The starting design is a 69-residue helical minibinder that lays its second and third helices against 6,7-dimethyl-8-ribityllumazine synthase. Every structure and binding effect described here is a computational prediction, not a measurement.

Target sequence: MQRIEATLLAHDLKFALVSTRWNHLIVDRLVEGAELAFVQHGGKTENLDHFLVPGSYEVPLVARRLAETGRYDAVVCLGAVIKGDTDHYDFVAGGAANGILNTSLHTGVPVAFGVLTTDTVEQALNRAGIKAGNKGGEAVLAMIETANLLKQIER

Starting binder: GLTKEESKQLFLEGYLFMKALAKSERDRKMYYEIYKYFVKDVNEAENQEEIDDVVSFYRRIFESFLAYQ

Helix 2 of the binder runs from the target's W22 past L25, V121 and L125 to K131. Helix 3 lies along the target helix carrying D28, R29 and E32, and reaches the G129–I130 loop. Mutations are in the binder, and each trial is compared with the parent sequence, the best design so far.

## Trial 1: E33F+Y68P

Were the binder to take on E33F+Y68P, the predicted result would be a large loss of binding. In the parent, E33 rests on the target's V121, and Y68 on its R21 and H24. The variant cannot be placed reliably. Proline may disturb the end of helix 3, though either mutation could be responsible.

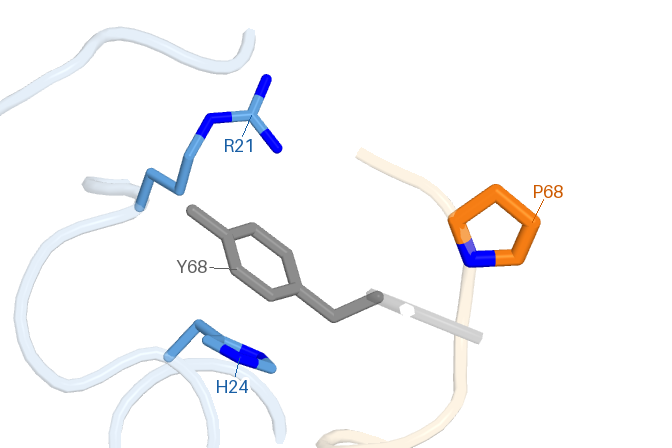
Y68P laid onto the parent's pose near R21 and H24, with the old side chain gray, the new one orange and target residues blue. Here and below, any dashes link polar atoms that lie close in one sampled model; some don't hold up in repeat predictions, and the text doesn't count them.

## Trial 2: Y37N+F57Q

After Y37N+F57Q, the predicted affinity is much lower. Y37 covers the target's V121, E122 and L125, while F57 lies among its R29, L125 and A128–I130. No convincing pose remains, probably because small polar amides cannot replace the rings' nonpolar surface.

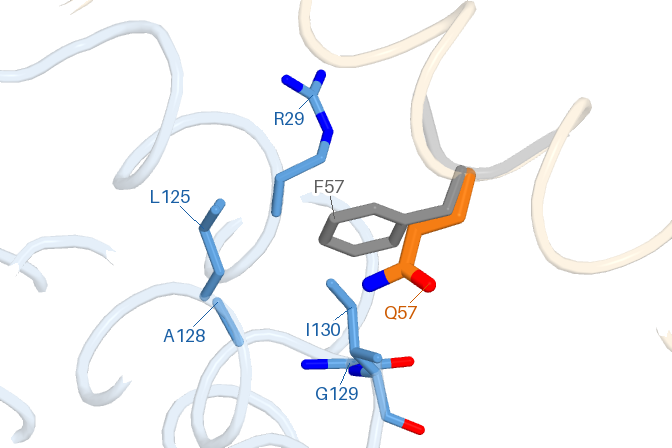
F57Q laid onto the parent's pose, with target R29, L125 and A128–I130.

## Trial 3: R26H+E49K

Variant R26H+E49K shows a computed gain in affinity. H26 keeps the arginine's packing on the target's W22 and hydrogen bond to N23, but gives up the salt bridge to D85. Position 49 makes no lasting contact either way. Binder K40 no longer sits near the target's like-charged K131, which may help, though the cause is unclear. Both mutations are carried forward.

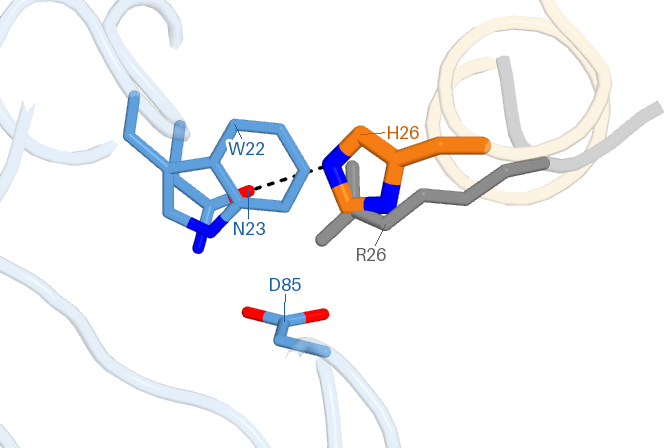
R26H beside target W22, N23 and D85.

## Trial 4: F57N+Y68K

With F57N+Y68K, we would expect a loss of binding. F57 touches the target's R29, G129 and I130; asparagine keeps only I130. K68 trades packing on the target's R21, H24 and L52 for a salt bridge to D28. Binder M30 also shifts off V121, and E44 loses K131. The new charge pair apparently cannot offset these losses.

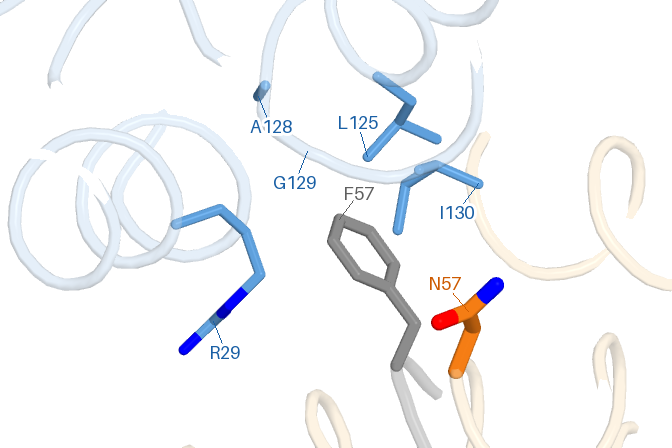
F57N with target R29, L125 and A128–I130.

## Trial 5: F38V+F65M

After F38V+F65M, the modelled affinity is far lower. Valine loses F38's contact with the target's I130, while position 65 only grazes H24 and L25 before and after. These small changes hardly explain the drop; the binder's own packing may suffer.

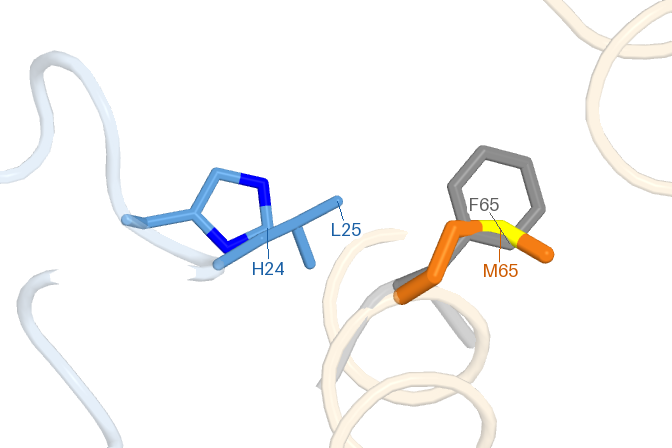
F65M near target H24 and L25.

## Trial 6: Y37R+S64R

Variant Y37R+S64R gives a large predicted loss in affinity. Y37 now packs on the target's E122, L125 and I130 and hydrogen-bonds to N126, while S64 hydrogen-bonds to D28 and R29. The variant has no dependable pose. Despite the acids nearby, long charged side chains seem ill suited to one or both sites.

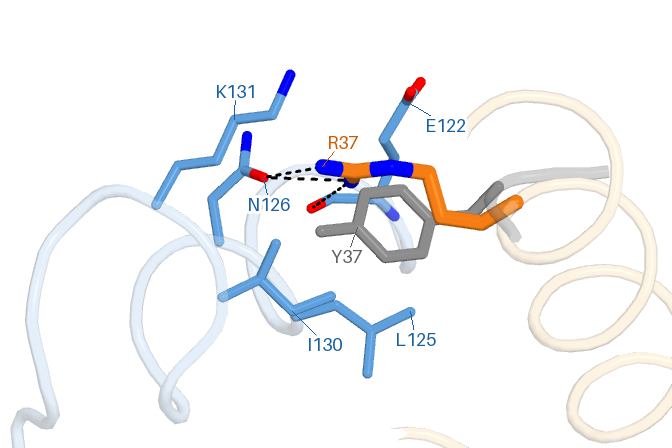
Y37R with target E122, L125, N126, I130 and K131.

## Trial 7: Y37N+I61R

Were the binder to carry Y37N+I61R, predicted binding would fall sharply. The ring over the target's L125 goes again, as does I61's packing on L25 and R29. No reliable pose emerges. Arginine would put a charge against a leucine and beside another arginine, plausibly a poor fit.

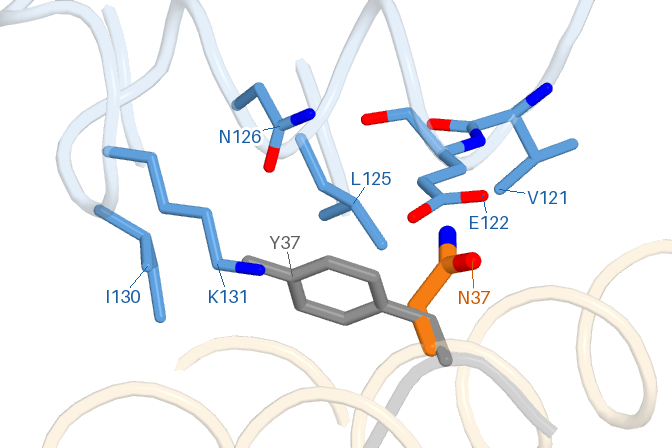
Y37N laid onto the parent's pose, near target V121, E122, L125, N126 and I130.

## Trial 8: D53N+Y68S

After D53N+Y68S, the computed affinity is higher. Position 53 has no persistent target contact as either residue, and S68 merely brushes the target's H24, abandoning the tyrosine's packing on R21, H24 and L52. Binder F57 gains L125, while Y37 loses N126 and I130. The contacts offer no clear reason, but the ring at 68 appears dispensable. This becomes the parent sequence.

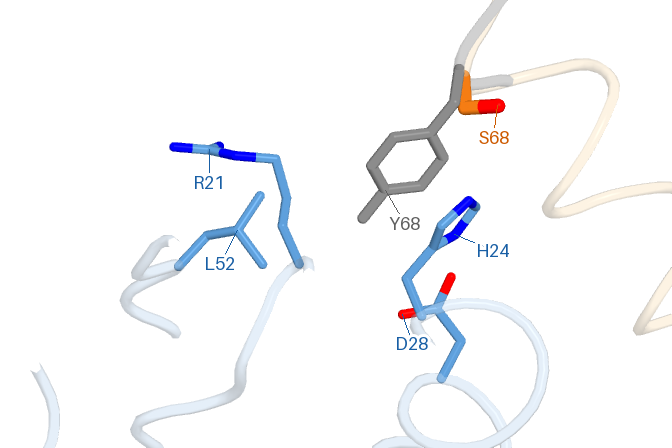
Y68S near target R21, H24, D28 and L52.

## Trial 9: M18F+E33F

Variant M18F+E33F brings a large modelled loss in affinity. M18, in helix 1, only skims the target's L25, and E33 rests on V121. The variant cannot be positioned with confidence. Both trials containing E33F end this way, suggesting that a ring fits badly there, although it is never tested alone.

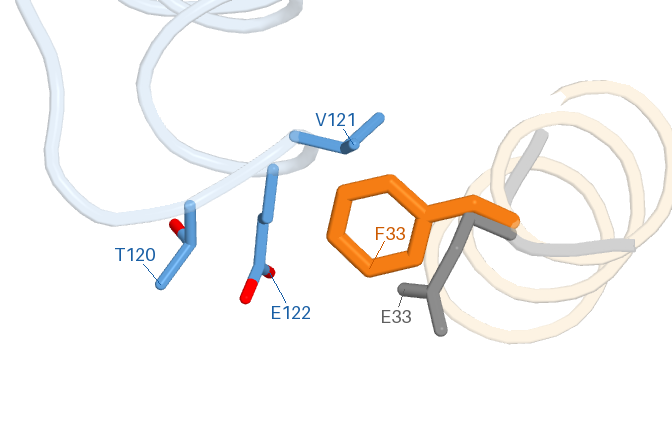
E33F laid onto the parent's pose, beside target T120, V121 and E122.

## Trial 10: Y58L+S64A

Introducing Y58L+S64A would give a large predicted loss of binding. Without a hydroxyl, A64 loses the hydrogen bonds to the target's D28 and R29, a likely cost. L58 drops the tyrosine's light touch on L125 and I130. Binder F57 also leaves L125 and A128, though Y37 recovers N126 and I130.

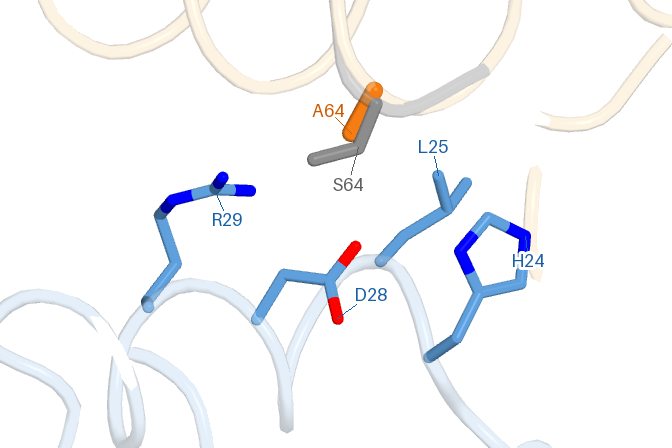
S64A with target H24, L25, D28 and R29.

## Trial 11: S64T+S68Y

After S64T+S68Y, the expected affinity is lower. T64 keeps the hydrogen bond to the target's R29 and packs on H24, L25 and D28, but no longer hydrogen-bonds to D28. The restored Y68 packs on H24 and L52, while binder F57 slips off L125. Extra packing need not help, perhaps because it displaces better interactions.

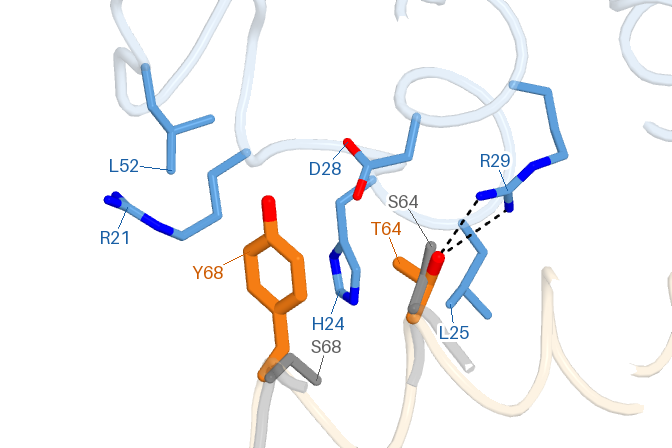
S64T and S68Y with target R21, H24, L25, D28, R29 and L52.

## Trial 12: F57Y+R60F

Variant F57Y+R60F shows a large computed loss in affinity. In the parent, R60 forms a salt bridge with the target's E32 and a backbone hydrogen bond with R29. No trustworthy pose is found. Phenylalanine cannot pair with E32, and an added hydroxyl at 57 may crowd the site by the target's L125 and G129.

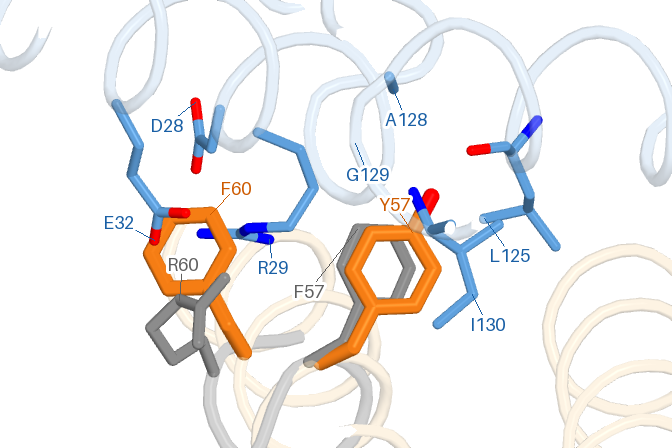
F57Y and R60F laid onto the parent's pose, with target R29, E32, L125 and A128–I130.

## Trial 13: Y58L+S64K

Were the binder to adopt Y58L+S64K, predicted binding would be far weaker. K64 leaves the target's D28 and R29 to lie against E32, and L58 again has no steady contact. Binder M30 moves off I26 and V121, and F57 off L125. Lysine seems too long to make serine's bonds, though Y58L may share the blame.

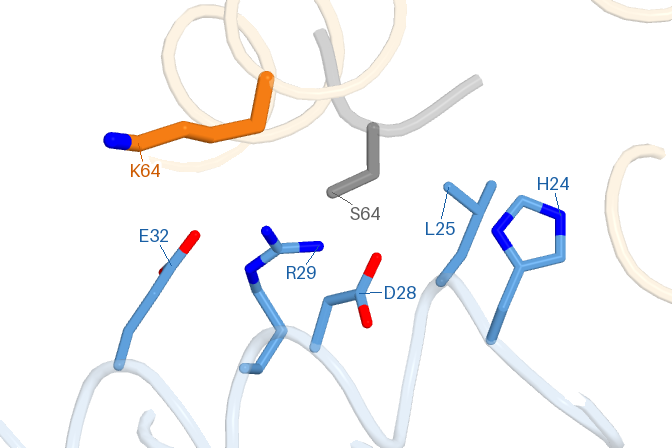
S64K with target D28, R29 and E32.

## Trial 14: R60K+I61R

After R60K+I61R, the modelled affinity is much lower. Lysine keeps the charge that pairs with the target's E32, yet no reliable pose survives. As in trial 7, arginine replacing the isoleucine against L25 and R29 is a plausible cause, so this says little about lysine itself.

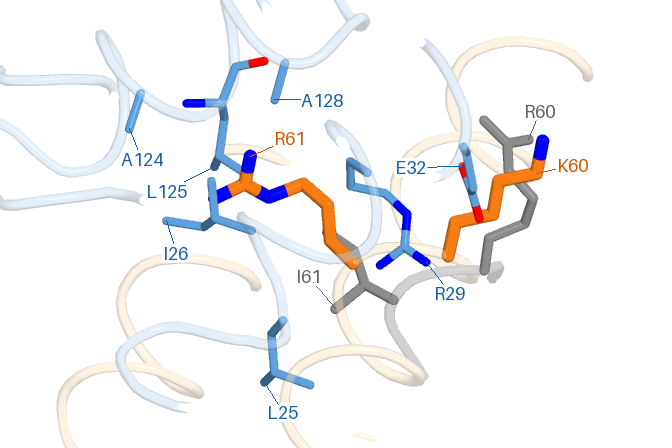
R60K and I61R laid onto the parent's pose, near target L25, R29, E32 and L125.

## Trial 15: E44D+R60I

Variant E44D+R60I gives a large predicted loss in affinity. Both positions make salt bridges in the parent, E44 to the target's K131 and R60 to its E32. The variant's placement is uncertain, but isoleucine has no charge to offer, and the shorter aspartate may not reach.

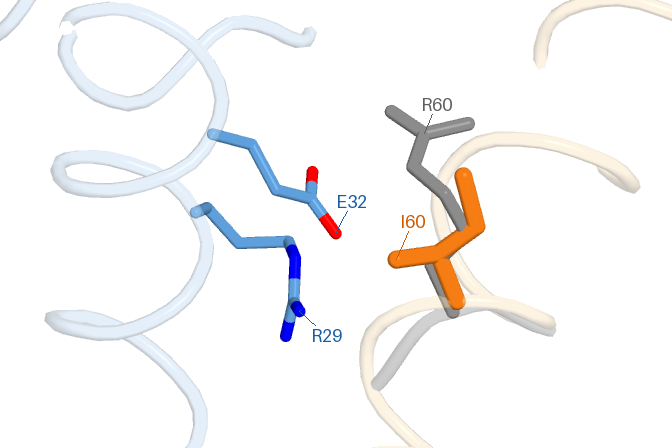
R60I laid onto the parent's pose, beside target R29 and E32.

## Trial 16: I61M+S64I

With I61M+S64I, we would expect a large loss of binding. M61 keeps the target's L25 but exchanges R29 for L125, while binder F57 loses L125 and A128. I64 packs on L25, D28 and R29 without hydrogen bonding. Covering those charged residues with a nonpolar group is probably costly.

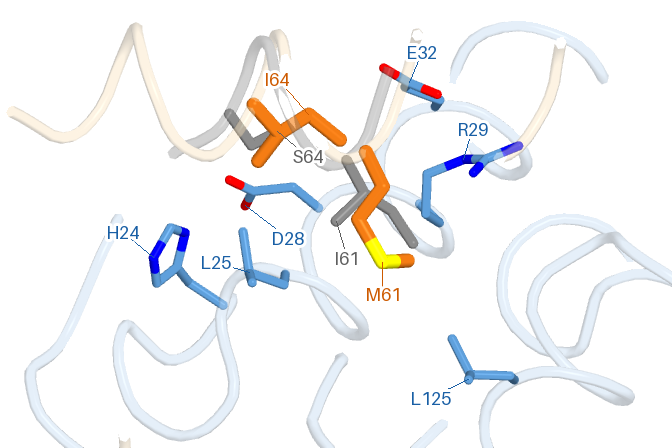
I61M and S64I with target L25, D28, R29 and L125.

## Trial 17: F38L+D41V

After F38L+D41V, the predicted affinity is higher. V41 replaces a salt bridge to the target's K131 with packing on I130 and K131, and L38 lightly touches I130, where F38 had no steady contact in this parent. Binder Y37 regains N126 and I130. Nonpolar cover probably suits this loop, especially as E44 still pairs with K131. Both mutations are kept.

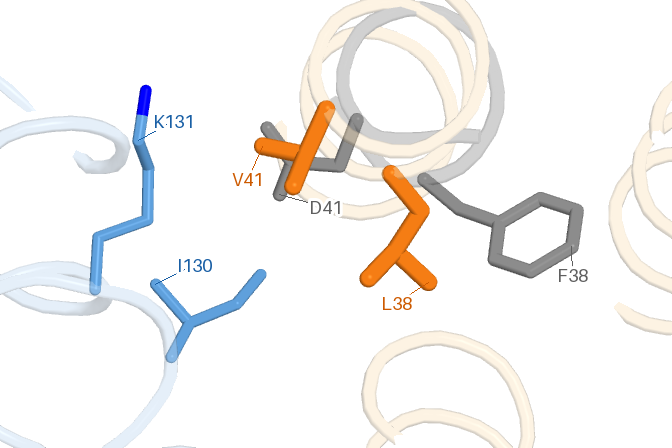
F38L and D41V with target I130 and K131.

## What the target wants

The best design carries R26H+F38L+D41V+E49K+D53N+Y68S. It has a confidently modelled interface and is predicted to bind far better than the start.

Its sequence: GLTKEESKQLFLEGYLFMKALAKSEHDRKMYYEIYKYLVKVVNEAENQKEIDNVVSFYRRIFESFLASQ

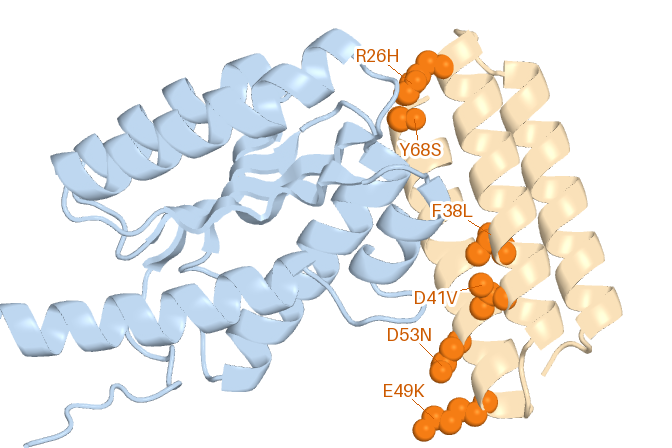
The final complex, with the target pale blue, the binder pale orange and side chains that differ from the start as orange spheres.

Because the mutations come in pairs, individual preferences are inferences. The predictions favor a largely nonpolar center: binder Y37 and F57 over the target's L125 and I130, with I61, Y31 and I34 on its L25. Valine appears to suit position 41, against I130, and histidine serves at 26, by W22 and N23.

Around that center they favor well-placed polar groups: a small serine at 64 bonding to the target's D28 and R29, arginine at 60 facing E32, and glutamate at 44 facing K131. The starting salt bridges from 26 and 41 seem expendable, as does the ring at 68.

The predictions argue against replacing the rings at 37 or 57 with polar or charged side chains, putting a charge at 61 or a ring at 33, making 60 nonpolar, and enlarging S64 or removing its hydroxyl.